The target is translation initiation factor IF-1: MAKDDVIEVDGKVVDTMPNAMFTVELENGHQVLATISGKIRKNYIRILPGDKVQVELSPYDLTRGRITYRFK

The starting binder is a nanobody, numbered sequentially along its chain: QVQLVESGGGLVQAGGSLRLSCTASGYISSVYLFAWYRQAPGKERELVAAIFRNGATTYADSVKGRFTISRDNTKNTVSLQMDSLKPEDTAVYYCNALVLRPGSRRLRNFWGQGTQVTVSS

Predicted complex (target, then binder):
């Protein structure tokens, strides 16, 4: 997967799901299904409903992404 | 650098129709997503409809079947056709866009100034 295809957006976690999956709501109300990045996992960052996060979106499936950062 | 300009609001009788339009201009590589939000007095702003650059759409349950969102990627224009209008649709309608600017991979939100829609009974 080329780095040039990565699109980043901010959102809010609205639900947690099995296997470290999360529903993230973008500012416009669109919801994406996201995993967590290895960086989030390695740093033991806990992702909870209500958290503001940065998500990398899939260019091939606009409903999917990966959480890469948690804002305080 | 990026501007959203709305038009098409106004006063209409219940059961009537309006068409909102919004054009994004300025320093734009692409518009990833257009959306319409609305806010009635004393209420929180809510998503009405959104459309991705690939044409996929979402709608709030309260407007499904009555409102149709569309976009023209050559003009960077989004439209909202609002049919069967009800008094509860009365609100300021805001255009929203998630924009990629040249040289950036980070989406940025831009908002229009809002256009009033008033539906009388």
């Amino acid at each position: 997967m080329a780095k040039d295809d990565v699109i980043e957006v901010d959102g809010k976690v609205v639900d947690t799901m099995p296997n470290a999956m999360f529903t993230v709501e973008l500012e416009n109300g669109h919801q994406v299904l996201a995993t967590i990045s290895g960086k989030i996992r390695k740093n033991y960052i806990r992702i909870l409903p209500g958290d503001k996060v940065q998500v990398e979106l899939s260019p091939y499936d606009l409903t999917r992404g990966r959480i890469t950062y948690r804002f305080k | 650098q990026v501007q959203l300009v709305e038009s098409g609001g106004g006063l209409v009788q219940a059961g009537g129709s309006l068409r909102l339009s919004c054009t994004a201009s300025g320093y734009i590589s692409s518009v990833y997503l257009f959306a319409w939000y609305r806010q009635a007095p004393g209420k929180e702003r809510e998503l009405v409809a959104a459309i991705f650059r690939n044409g996929a759409t979402t709608y709030a349950d309260s407007v499904k079947g009555r409102f149709t969102i569309s976009r023209d990627n050559t003009k960077n224009t989004v439209s909202l056709q609002m049919d069967s209008l009800k008094p509860e649709d009365t609100a300021v309608y805001y255009c929203n866009a998630l924009v990629l600017r040249p040289g950036s991979r980070r989406l940025r939100n831009f908002w229009g100034q809002g256009t009033q829609v008033t539906v009388s009974s």

All structures and changes in binding described here are computed predictions, not experimental observations.

## Mutant 1: N109P

Asn109, in the binder's CDR3, hydrogen-bonds to target Glu27 and rests against it. What N109P does, basically, is leave predicted binding as it was. Proline still touches Glu27 but cannot donate a hydrogen bond, which suggests that this bond is dispensable. The starting design remains the template.

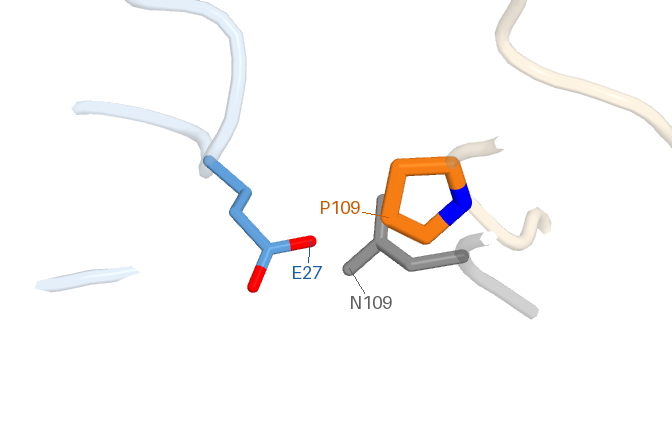
N109P beside target Glu27, with the old side chain in gray, the new one in orange and target residues in blue. These views use one predicted model apiece and draw its polar contacts as dashes; some don't hold up in repeat predictions, and the text doesn't count them.

## Mutant 2: R106Q and N109T

In CDR3, Arg106 forms salt bridges with target Glu8 and Asp10, and Asn109 hydrogen-bonds to target Glu27. By the model's reckoning, this mutant binds about as well as the template. Gln106 lies against Glu8 and hydrogen-bonds to Asp10 and target Gln54, while Thr109 simply touches Glu27. Neutral hydrogen bonds may be standing in for the charge pairs. Neither change is kept.

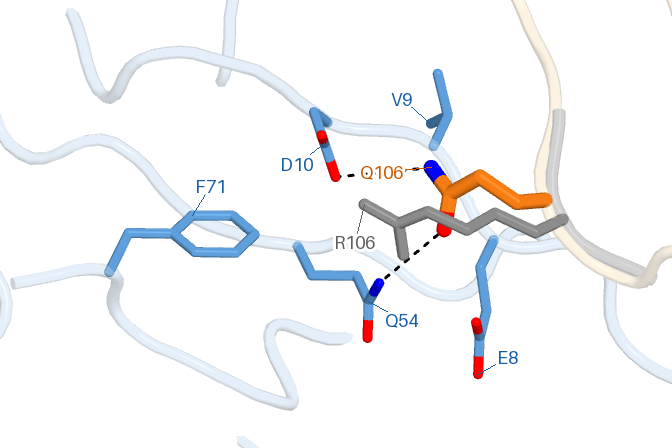
R106Q with target Glu8, Asp10 and Gln54.

## Mutant 3: F52P and L100F

Phe52 in CDR2 rests on target Leu62, and Leu100 in CDR3 on target Ile7. Relative to the template, predicted binding deteriorates. The model cannot place the mutant reliably, so its contacts are unknown. Losing the aromatic ring at 52 or adding bulk at 100 could be responsible. Both changes are dropped.

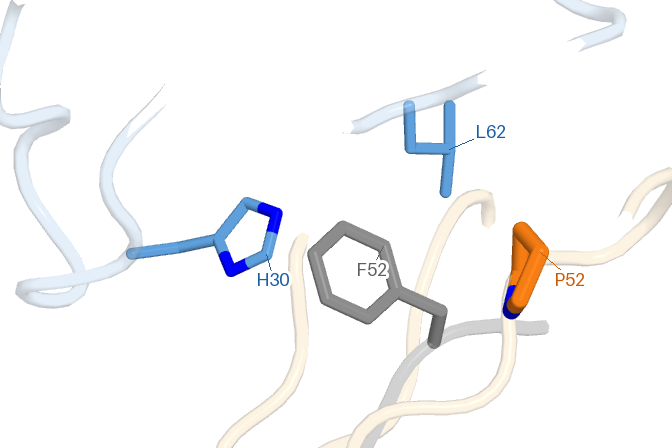
F52P near target His30 and Leu62.

## Mutant 4: L100I and R106E

Binder Leu100 contacts target Ile7, and binder Arg106 pairs with target Glu8 and Asp10. Following these changes, the binder is expected to hold the target less tightly. No dependable structure emerges. Repulsion between Glu106 and the two target carboxylates is a reasonable suspect, though L100I may contribute. The template stands.

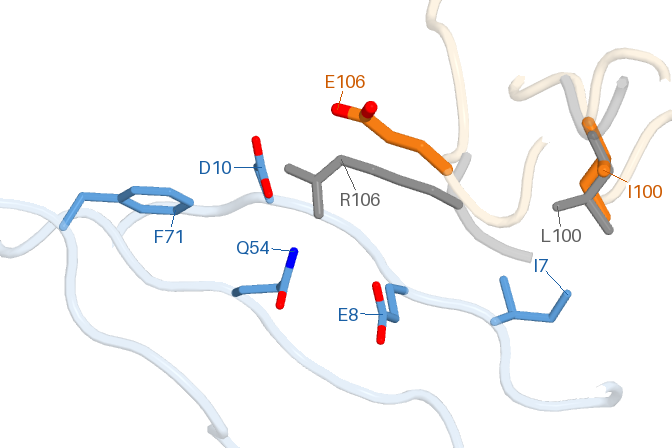
R106E and L100I with target Ile7, Glu8 and Asp10.

## Mutant 5: L107F

Leu107 in CDR3 sits against target Ile7 and Val9, and its backbone hydrogen-bonds to that of target Glu8. The modelled interface after L107F is plausibly less stable. The binding pose is uncertain, but a rigid ring may fit poorly where the binder's backbone must lie close to the target strand. Leucine stays.

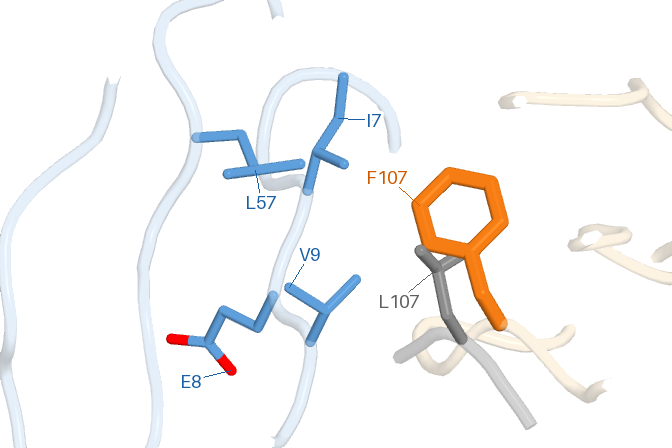
L107F with target Ile7, Glu8, Val9 and Leu57.

## Mutant 6: R105N

Arg105 in CDR3 holds target Glu8 through both a backbone hydrogen bond and a salt bridge. R105N leaves predicted binding essentially where it was. Asparagine keeps the backbone bond and leans against Glu8, so the backbone pairing probably matters more than the charge. The change is not adopted.

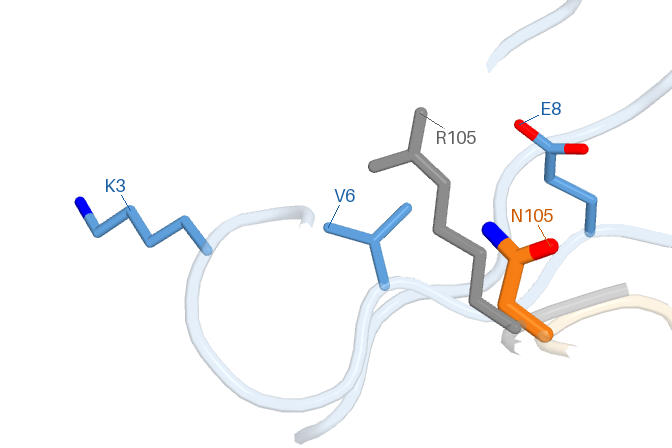
R105N with target Lys3, Val6 and Glu8.

## Mutant 7: R105K

The same binder arginine, with its backbone bond and salt bridge to target Glu8, now becomes lysine. By the model's reckoning, R105K is about as good a binder as the template. Lysine preserves the positive charge, but the predicted pose is too uncertain to say whether the salt bridge survives. The template keeps arginine.

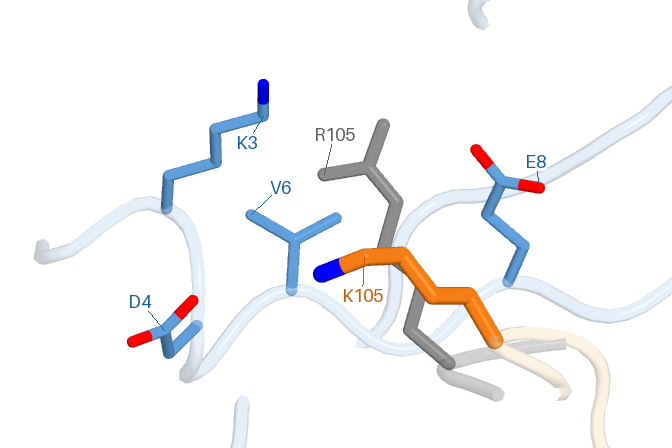
R105K with target Lys3, Asp4, Val6 and Glu8.

## Mutant 8: L98K

Leu98 in CDR3 only grazes target Asn28. With L98K, predicted binding falls below the template's, and the model finds no trustworthy arrangement of the complex. So faint an original contact does not explain the loss. Lysine may be costly to shield from water here, or may disturb the loop. It is discarded.

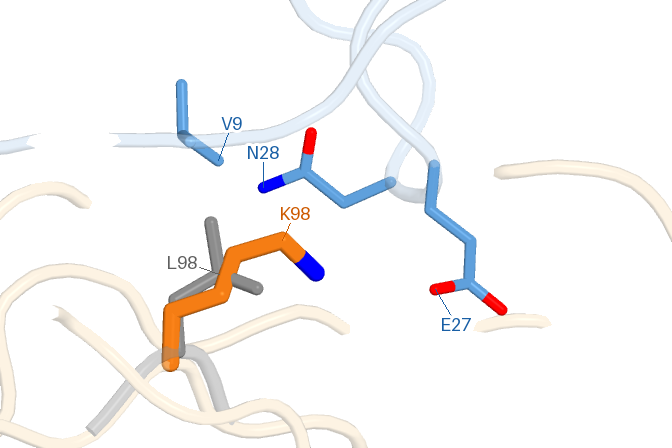
L98K, overlaid on the template's pose, with target Val9, Glu27 and Asn28.

## Mutant 9: S30I and L33F

Both positions are in CDR1, where Ser30 has no persistent target contact and Leu33 just brushes target Asn28. Following S30I and L33F, the binder is predicted to grip the target more tightly. Phe33 now lies against target His30, while Ile30 still has no regular partner. Binder Tyr32 also trades target Leu57 for Pro59. The new ring contact is an appealing explanation, but neither change is tested alone. This mutant becomes the template.

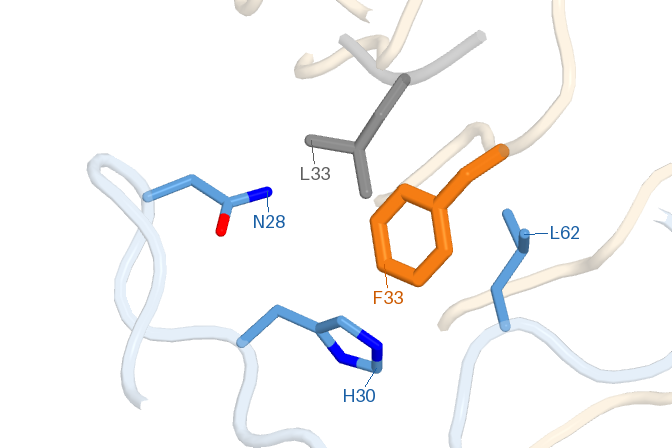
L33F with target Asn28, His30 and Leu62.

## Mutant 10: Y32P

Tyr32 in CDR1 touches target Ile7, Pro59 and Leu62. The modelled interface after Y32P is plausibly much more stable. Proline retains only the Leu62 contact, while binder Leu98 settles against target Asn28. A shrinking side-chain footprint does not by itself explain such a large gain. Proline may steady CDR1, or removing the bulky ring may let the surfaces seat better. Y32P joins the template.

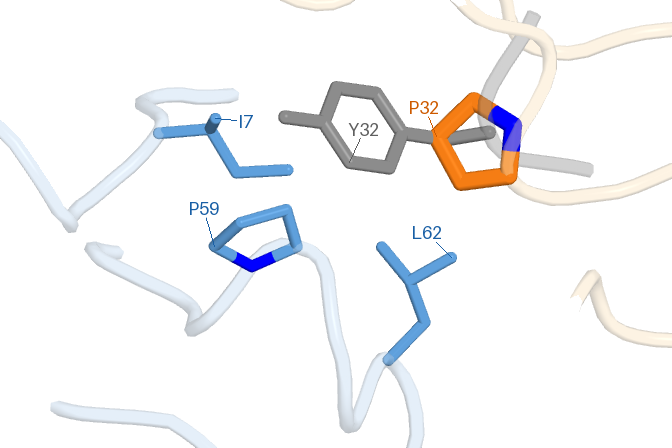
Y32P with target Ile7, Pro59 and Leu62.

## Mutant 11: R105Y

Binder Arg105 still makes its backbone bond and salt bridge with target Glu8. What R105Y does, basically, is reduce predicted binding sharply. Tyrosine keeps the backbone bond and lies against target Lys3. Since asparagine was tolerated on an earlier template, the missing charge is unlikely to be the whole cause. The ring may sit awkwardly by the target's N-terminal segment, although the contacts do not establish this. The change is rejected.

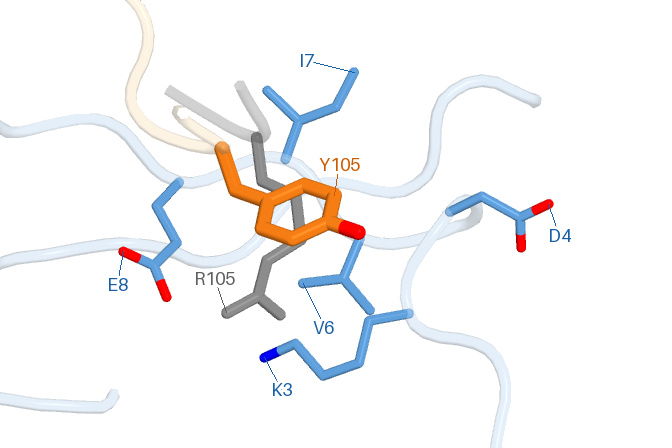
R105Y with target Lys3, Val6, Ile7 and Glu8.

## Mutant 12: R53L

Arg53 in CDR2 has no lasting contact with the target. By the model's reckoning, the R53L mutant is a stronger binder than the template. Leucine meets target Tyr60, and binder Pro32 gains contact with target Pro59. A nonpolar side chain probably suits the tyrosine ring and extends the hydrophobic contact along this target loop. R53L is carried forward.

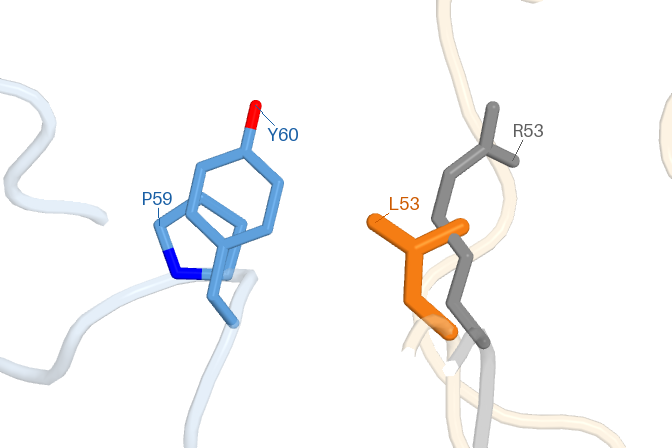
R53L with target Pro59 and Tyr60.

## Mutant 13: N109D

In the current template, binder Asn109 rests against target Glu27 without a hydrogen bond. Relative to that template, predicted binding deteriorates with N109D. Aspartate has nearly the same shape but puts a negative charge close to Glu27. Repulsion is the likely cause, consistent with the earlier tolerance of neutral proline and threonine. Asparagine stays.

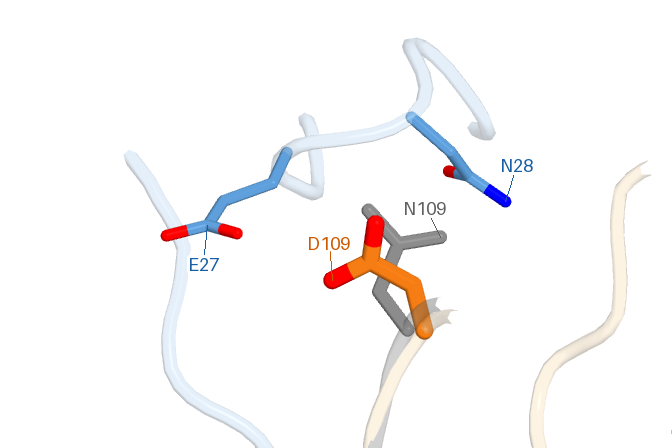
N109D with target Glu27 and Asn28.

## Mutant 14: L100V

Binder Leu100 now touches target Met1 as well as Ile7. Following L100V, the binder is expected to bind more tightly. Valine keeps the Ile7 contact and gives up Met1, so added contact is not the explanation. A shorter side chain may fit more comfortably beside Ile7. The weaker mutants carrying phenylalanine or isoleucine here agree with that idea, but each had another change too. L100V enters the template.

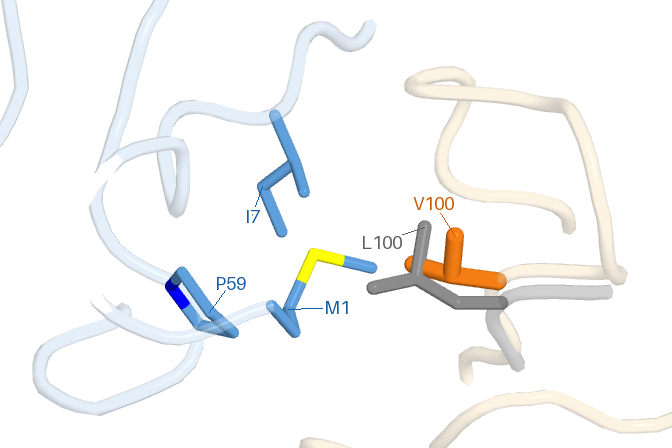
L100V with target Met1, Ile7 and Pro59.

## Mutant 15: L53F and L107I

Binder Leu53 contacts target Tyr60, while binder Leu107 lies on target Ile7 and Val9 and pairs its backbone with Glu8. The modelled interface after these changes is plausibly less stable. Both new residues keep the same partners. Elsewhere, binder Ile30 reaches Tyr60 and binder Phe33 loses target Leu62. The altered shapes may shift the fit around the target loop, but the loss cannot be assigned to either change. Both leucines are retained.

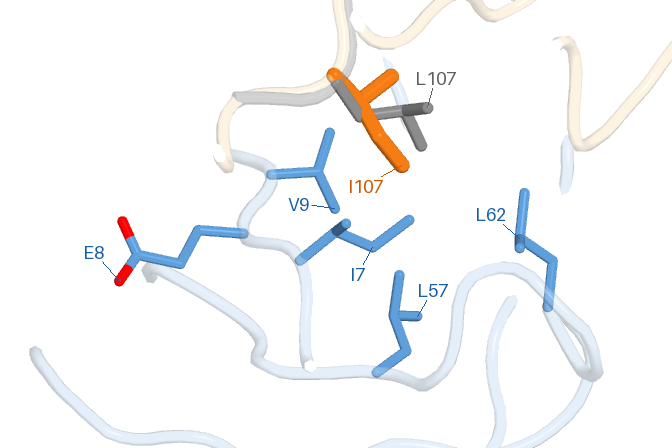
L107I with target Ile7, Glu8, Val9 and Leu62.

## Mutant 16: P32I

Binder Pro32 nestles against target Pro59 and Leu62. The effect of P32I is to reduce predicted binding. Isoleucine keeps those contacts and reaches target Ile7, but binder Val100 loses Ile7 and binder Phe52 loses target Thr63. Like the original tyrosine, it may intrude on space better left to its neighbors, and it lacks proline's backbone constraint. Proline remains.

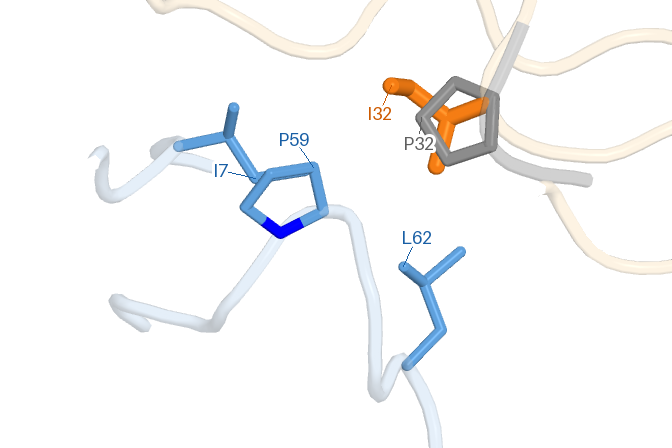
P32I with target Ile7, Pro59 and Leu62.

## Mutant 17: R105T and R106K

Binder Arg105 now forms salt bridges with target Glu8 and Glu56 and hydrogen-bonds to the backbone of target Val6, alongside its backbone pairing with Glu8. Binder Arg106 pairs with target Asp10. By the model's reckoning, the double mutant is about as good a binder as the template. Thr105 preserves the backbone pairing and adds a hydrogen bond to Glu8, while Lys106 only skims Glu8 and target Gln54. These salt bridges again appear replaceable. The template is unchanged.

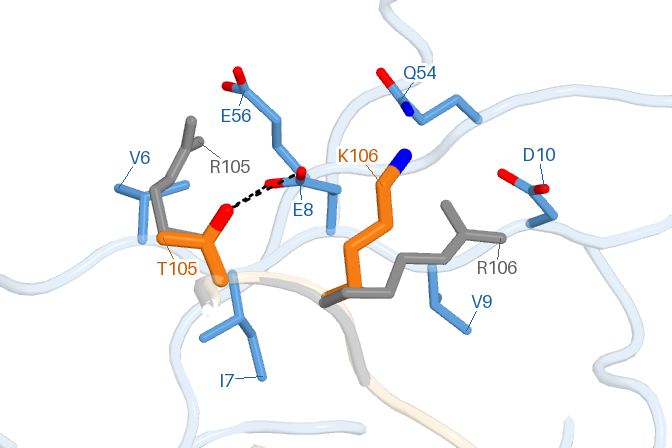
R105T and R106K with target Val6, Glu8, Asp10, Gln54 and Glu56.

## The final design

The best design is mutant 14, which carries S30I, Y32P, L33F, R53L and L100V. It is predicted to bind far better than the starting nanobody, and its interface is modelled with confidence.

Its sequence is: QVQLVESGGGLVQAGGSLRLSCTASGYISIVPFFAWYRQAPGKERELVAAIFLNGATTYADSVKGRFTISRDNTKNTVSLQMDSLKPEDTAVYYCNALVVRPGSRRLRNFWGQGTQVTVSS

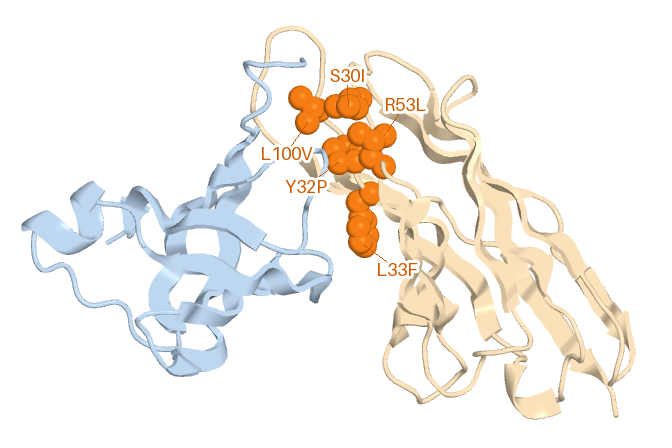
The final complex, with the target in pale blue, the binder in pale orange and side chains that differ from the start as orange spheres.

## What IF-1 wants from a binder

The predictions favor close-fitting nonpolar side chains around the target's Pro59–Thr63 loop and His30. Binder Pro32 meets Pro59 and Leu62, Leu53 meets Tyr60, and Phe33 and Phe52 both lie against His30 and Leu62. Proline at 32 is favored over tyrosine and isoleucine even though they touch more of the target. Ile30, adopted together with Phe33, ends up against target Met1.

Along the target's Ile7–Asp10 strand, the favored arrangement pairs the backbones of binder residues 105 and 107 with Glu8, with a compact valine at 100 against Ile7 and leucine at 107 against Ile7 and Val9. The arginines at 105 and 106 make salt bridges, but the other polar side chains tried at 105, apart from tyrosine, serve about equally well, as do glutamine and lysine at 106 in double mutants.

Target Asn28 is held by hydrogen bonds from binder Tyr37 and Asn96 and by contact with Leu98 and Trp111, of which only Leu98 is varied. Beside target Glu27, a neutral residue at 109 appears sufficient.

The predictions argue against aromatic rings at binder positions 105 and 107, lysine at 98, and negative charge facing the target's acidic residues, clearly at 109 and probably at 106.